Substitutions in a minibinder against an AraC family protein

The surface this binder covers, on a bacterial helix-turn-helix regulator of the AraC family, has two parts. One is a largely hydrophobic face built from helices and an extended loop. The other mixes aromatic side chains with charged ones. The minibinder, 93 residues long, lays its third helix and tail across the former and its first helix across the latter.

The target sequence is: MFKVDGDPLYFLNDQQVEEISFIFKKMMNEINLDYIHKYNVLRNYLHLIVHEAMKMQPTQQFEKHSNASVRICHLFFELLERQFPIDSPHFQLKLKTANDFAYGLSVHVNHLNRAVKEATGKTTSEHISSRITQEAKALLQHTSWNISEIAYSLGFEYSAYFTNFFKKNTGFSPKKFREDCVA

The starting binder sequence is: HMSKEERREFLQKVNGELSFIEELVENSKLSKKEKKELLKLISKARKSNKAFYQGKSDDKNKVLKDSIELMAAFFFKNKKKGKAQLVLIPHSV

Modelled complex:
Amino acid sequence: MFKVDGDPLYFLNDQQVEEISFIFKKMMNEINLDYIHKYNVLRNYLHLIVHEAMKMQPTQQFEKHSNASVRICHLFFELLERQFPIDSPHFQLKLKTANDFAYGLSVHVNHLNRAVKEATGKTTSEHISSRITQEAKALLQHTSWNISEIAYSLGFEYSAYFTNFFKKNTGFSPKKFREDCVA
Amino acid sequence: HMSKEERREFLQKVNGELSFIEELVENSKLSKKEKKELLKLISKARKSNKAFYQGKSDDKNKVLKDSIELMAAFFFKNKKKGKAQLVLIPHSV
């Protein structure tokens, strides 16, 4: 099993840029070949890239001003995506607010908000709302769940609140969106 | 051998990384054309990873290919703008 732990974004020195460039160029060439075992070759090159990233010194990563913000932001997206997809109308979304995520990450909400805004240009709440909206669209298009079931699964206490949320974020009521989703 | 629960957790981790990469791209100084190209590669990687880890496809080679194309494109486009940055997508194959 291949795992990427620690830093979500690696900042490379000039020597590492050259090494990684060489490996990626070999991989992109190999993709276009008809060698019977080309995907084994690609896995081997990917392992080389992983190990080059793992060789990085801590001081190299500390030279970047946004490393802490980048790490917090990555952990935020990891925690956010852990809640999706919603598989059952009987399960309910747990984390909906910036405070919920800050608590889950053991950071102060102001720190989370600064880190996310710094790394992405968007607020924590904007990302949460966008992802909930995306899931709502998927549930409306790909399930037969009624509007109240969808609202409940997305953590809305009342379906009217979900309807207002969805209309604010998409311009359509949930019912109209479902009726028009193939168009 | 990954269990159903392990595949679900791994897909959630991959989606978190892909969402993070997507926001890095949108907030970058890359050109509008370069951003559009990367967003297409992100969408491809989302679809192939989702299909594979949900058991709707057995094509692990497509997952690997799509992931490599995204990582390489991110690296080279940012390198061209003077940014020596590498992102890695979790992979089970």

All structures and effects on binding here come from computation, not measurement. Each variant makes one substitution in the reference, the best design so far, which is initially the starting binder.

We begin with K to Y at position 65, in the binder's third helix, which is predicted to be neutral. The lysine rests against target I31, and the tyrosine keeps that contact while reaching K38 and L42. Nearby, however, binder N61 loses its hydrogen bond to target R43, so gains and losses may cancel. The lysine stays.

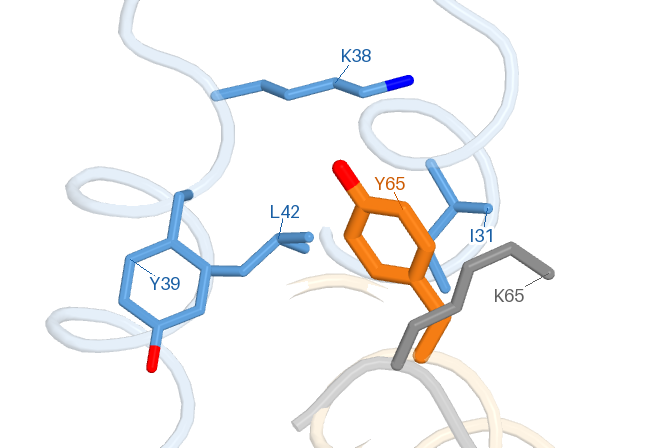
K to Y at position 65 beside target I31, K38, Y39 and L42, with the old side chain gray, the new one orange and target residues blue. Throughout, dashed lines are the polar contacts of just the one model drawn; the text counts only contacts that most of the models share.

In the tail, P to Y at position 90 is also predicted to be neutral. The proline only grazes target F2 and V4, whereas the tyrosine lies against F2 and G6 and hydrogen bonds to Y10 and the backbone of D7. Binder H91 gives up its own contact with F2, and binder E17 its hydrogen bond to target H74, perhaps offsetting the gain.

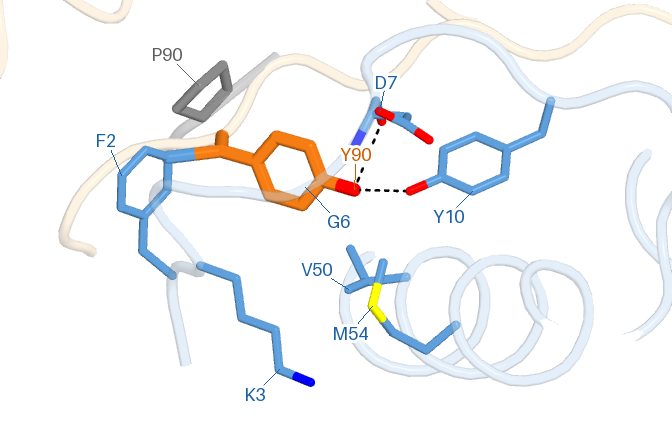
P to Y at position 90, with target residues including F2, G6, D7 and Y10.

R to K at position 8, in the first helix, has a neutral predicted effect. The arginine forms a salt bridge with target D87 and a hydrogen bond to the backbone of P85. Lysine preserves only the salt bridge, which suggests that a positive charge does most of what is needed here.

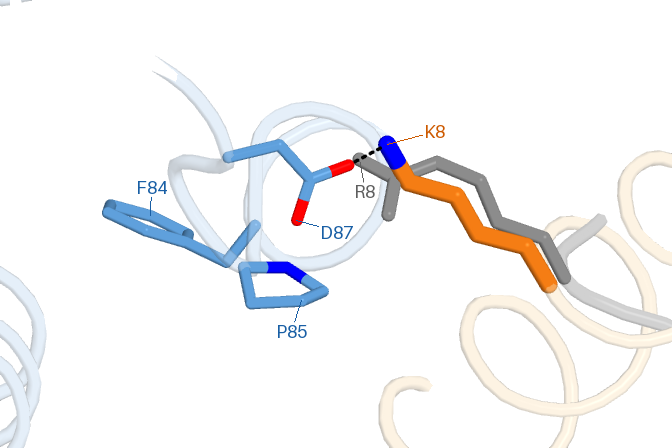
R to K at position 8, near target F84, P85 and D87.

Further along that helix, E to D at position 17 is predicted to make little difference. The shorter acid still hydrogen bonds to target H74 and now touches P8. Binder F74 and V87 gain contact with target L9, while binder S19 loses its hydrogen bond to target E81. Contacts shift without a net advantage.

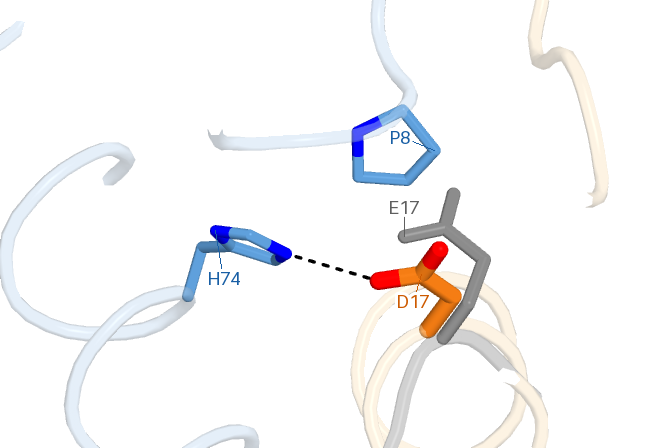
E to D at position 17, with target P8 and H74.

For L to V at position 64, in the third helix, the prediction is neutral. Leucine sits against target R43, and valine touches both R43 and Y39. Either aliphatic side chain seems able to cover this spot, although valine's branching generally suits a helix less well. The reference keeps leucine.

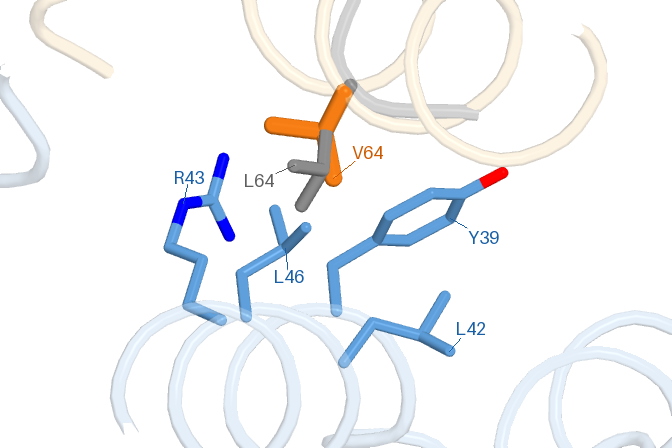
L to V at position 64, among target Y39, L42, R43 and L46.

F to Q at position 74, in the same helix, comes out neutral in the prediction. The phenylalanine merely brushes target L9, and the glutamine finds no lasting partner. With so little direct contact to lose, it is plausible that a polar amide can replace the ring at little cost.

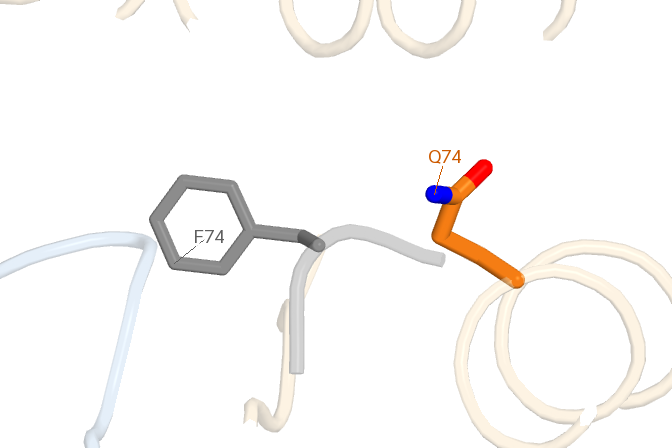
F to Q at position 74, with the old binder overlaid on the new pose and no target residue near enough to draw.

Back in the tail, Q to M at position 85 is predicted to leave binding essentially unchanged. Both side chains lie against target L9 and F11, and no other contacts change. Methionine might seem the better match for these hydrophobic neighbors, but the glutamine's methylene groups may already supply similar packing.

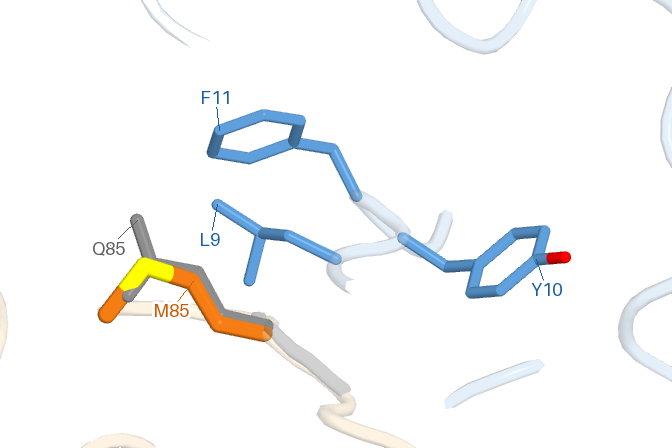
Q to M at position 85, alongside target L9, Y10 and F11.

At the binder's C terminus, V to D at position 93 is expected to be neutral. Valine makes only glancing contact with target R43, and aspartate is just as loosely associated with M1 and H47. The new charge forms no salt bridge, probably leaving it mostly in water.

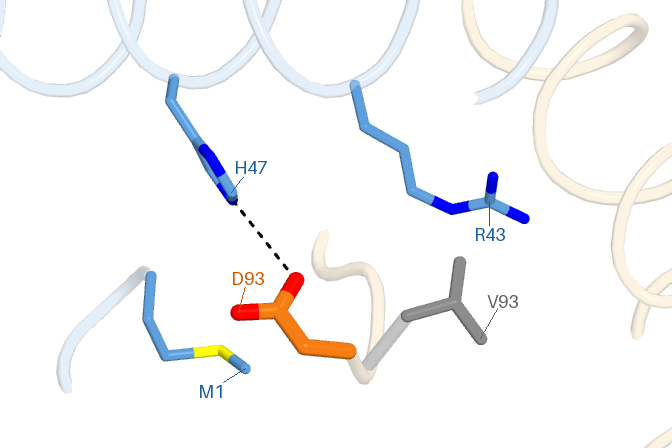
V to D at position 93, with target M1, R43 and H47.

F to Y at position 75, in the third helix, is predicted to be neutral. The phenylalanine nestles among target L12, V17, I20, S21 and F24. Tyrosine retains most of this packing and hydrogen bonds to S21 and the backbone of V17. A hydroxyl must shed water to enter such a site, and the new bonds may only repay that cost.

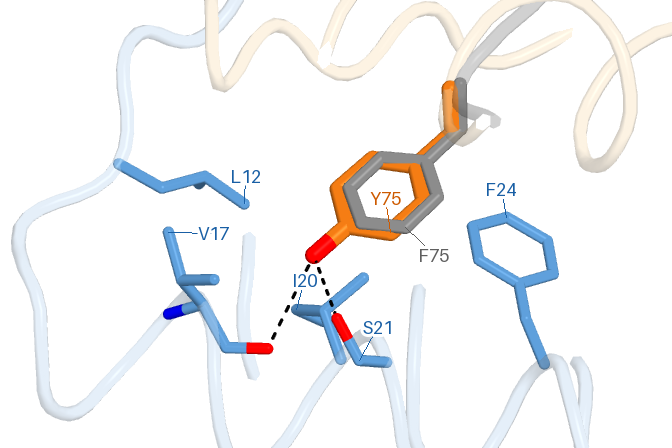
F to Y at position 75, amid target L12, V17, I20, S21 and F24.

A charge reversal in that helix, E to K at position 69, likewise has no appreciable predicted effect. The glutamate skims target M28 and I31, while the lysine settles against I31. Neither has a charged partner on the target, which could explain why the sign matters so little.

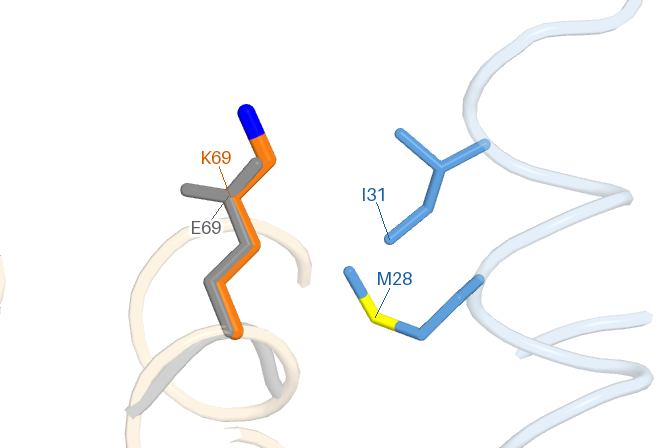
E to K at position 69, near target M28 and I31.

In the first helix, Q to Y at position 12 is computed to be neutral. Glutamine touches target R82 and hydrogen bonds to the backbone of R82 and F84. Tyrosine loses those bonds but leans on both residues, and binder E9 gains a salt bridge to R82. This looks like an even trade, and the glutamine remains.

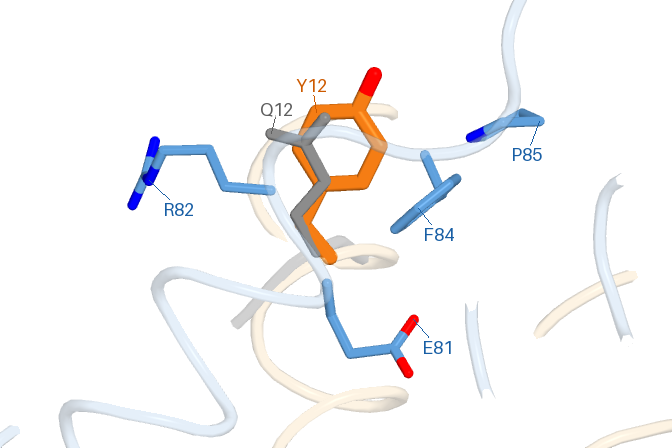
Q to Y at position 12, with target E81, R82, F84 and P85.

We return to the third helix for K to I at position 65, again predicted to be neutral. Isoleucine keeps the lysine's contact with target I31 and adds Y39, while binder E17 loses its hydrogen bond to target H74. As with tyrosine here, broader hydrophobic contact brings no net gain. The starting binder is still the reference.

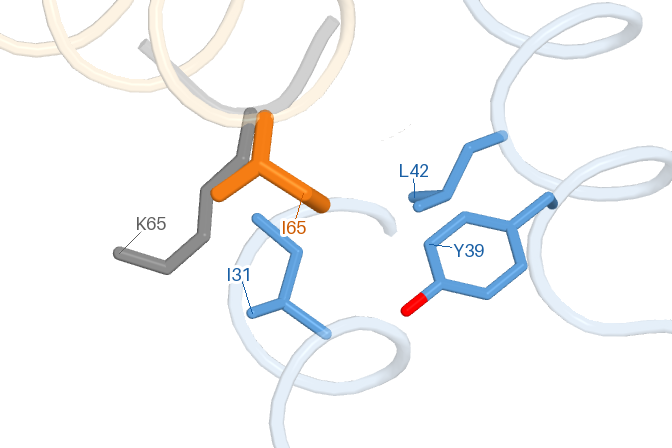
K to I at position 65, beside target I31, Y39 and L42.

L to Y at position 11, in the first helix, is predicted to be beneficial. The leucine has no consistent contact with the target, but the tyrosine reaches P85 in a target loop. Binder R8 and Y53 also close against that proline, and binder N15 gains a hydrogen bond to target E81, although binder E17 loses its bond to H74. Aromatic rings pair well with proline, so a snugger enclosure of P85 is a likely explanation. This variant becomes the reference, and Y11 is carried forward.

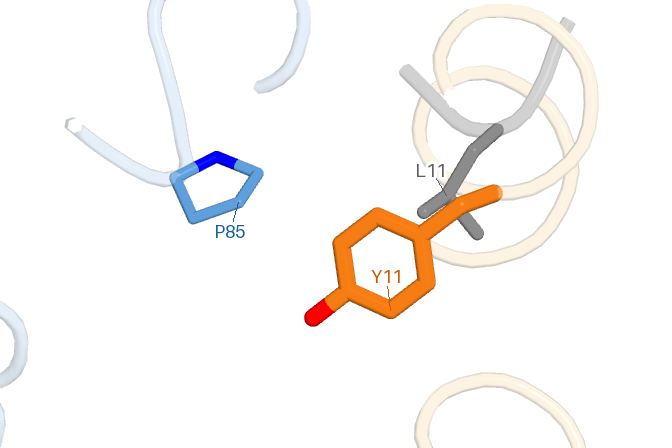
L to Y at position 11, with target P85.

H to N at position 91, in the tail, is predicted to be neutral against this new reference. Here the histidine has no persistent target contact, and the asparagine makes none either. Exchanging one unengaged polar side chain for another apparently changes little, so the histidine stays.

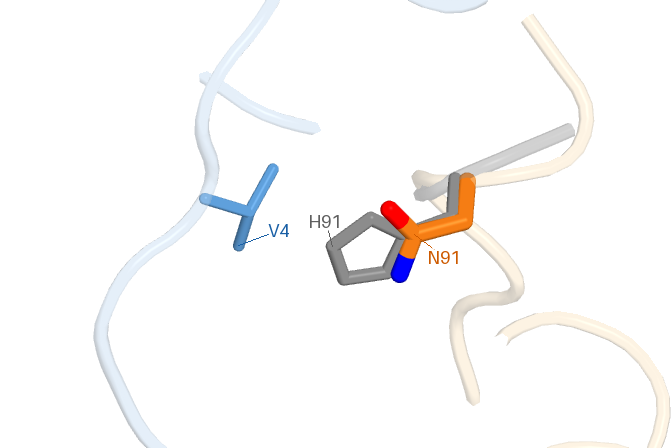
H to N at position 91, with target V4.

In the third helix, K to Q at position 79 gives a neutral prediction too. In the reference, the lysine touches target V17 and hydrogen bonds to S21. Glutamine keeps only the V17 contact, suggesting that this hydrogen bond contributes little. The lysine is retained.

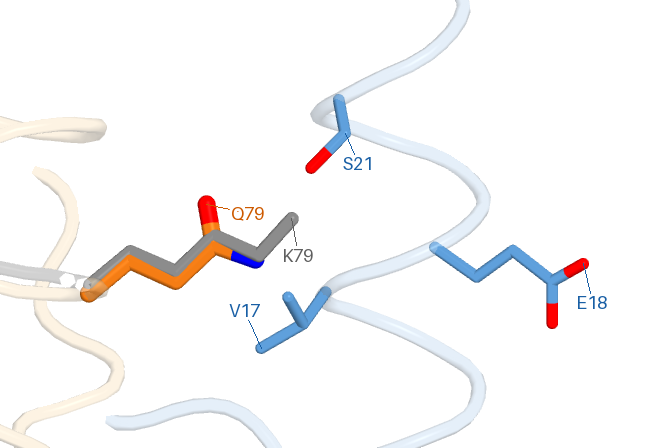
K to Q at position 79, near target V17, E18 and S21.

E to G at position 23, in the first helix, is predicted to be beneficial. The glutamate lies against target F77, T120 and H127 and forms a salt bridge with K122, whereas glycine scarcely reaches A119 and T120. Those losses alone do not explain the result. One turn away, however, binder N27 now contacts target A119 and hydrogen bonds to the backbone of E118. Binder E17 also regains its bond to target H74, while binder V93 lets go of target R43 and L46. Removing the side chain may let the helix seat more comfortably, outweighing both the lost salt bridge and glycine's usual cost in a helix. The glycine is kept.

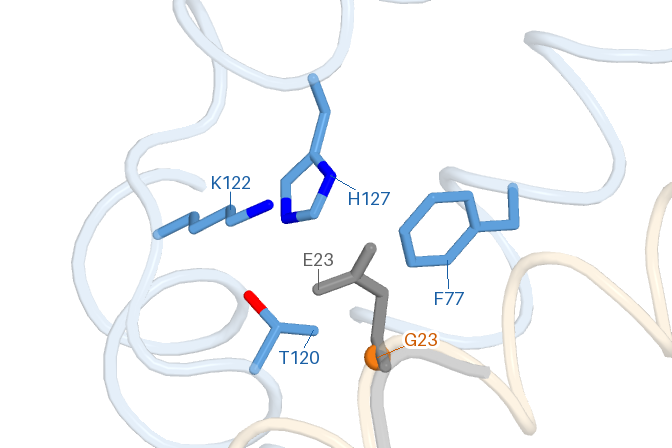
E to G at position 23, with target F77, T120, K122 and H127.

The best design overall therefore combines L to Y at position 11 with E to G at position 23. Together they are predicted to be strongly beneficial relative to the start, and the interface is modelled with confidence.

Its sequence is: HMSKEERREFYQKVNGELSFIEGLVENSKLSKKEKKELLKLISKARKSNKAFYQGKSDDKNKVLKDSIELMAAFFFKNKKKGKAQLVLIPHSV

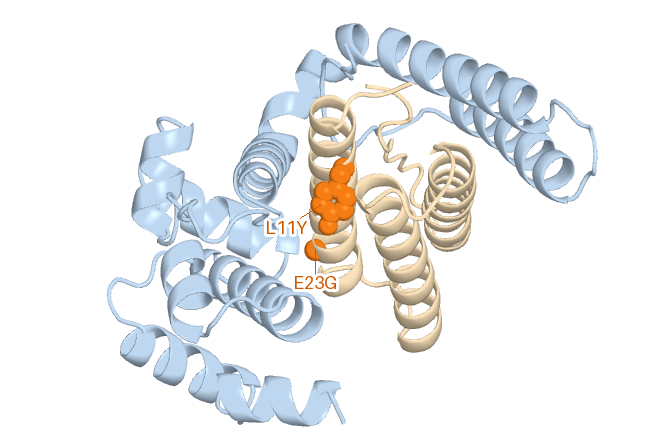
The whole final complex, with the target pale blue, the binder pale orange and the substitutions at positions 11 and 23 marked by orange spheres.

So what does this target want from a binder? On its hydrophobic face, the modelled interface rests on nonpolar and aromatic side chains: binder I68, M71, A72, F75 and F76 cover the region around target F24. In the tail, binder A84 and L86 pair backbone to backbone with target L12 and Y10, while binder L86 and L88 add aliphatic packing. On the other patch, binder F20 supplies a ring against target H74 and F77, binder R8 and E26 complement the charges of target D87 and K122, and binder N15 and S19 hydrogen bond to target E81. Most of these positions are never varied, so their importance is inferred from contacts.

The predictions favor an aromatic side chain at binder position 11, against target P85, and minimal bulk at position 23, with binder N27 bonding to the target backbone nearby, although tyrosine and glycine are the only replacements tested there. They argue against keeping glutamate at 23 simply for its salt bridge. They also give no reward for extra hydrophobicity at 65 or 85, altered charge at 69 or 93, or added hydrogen bonds at 75 or 90. Avoid judging a substitution by its own new contacts alone: both substitutions favored here come with new contacts for neighboring binder residues.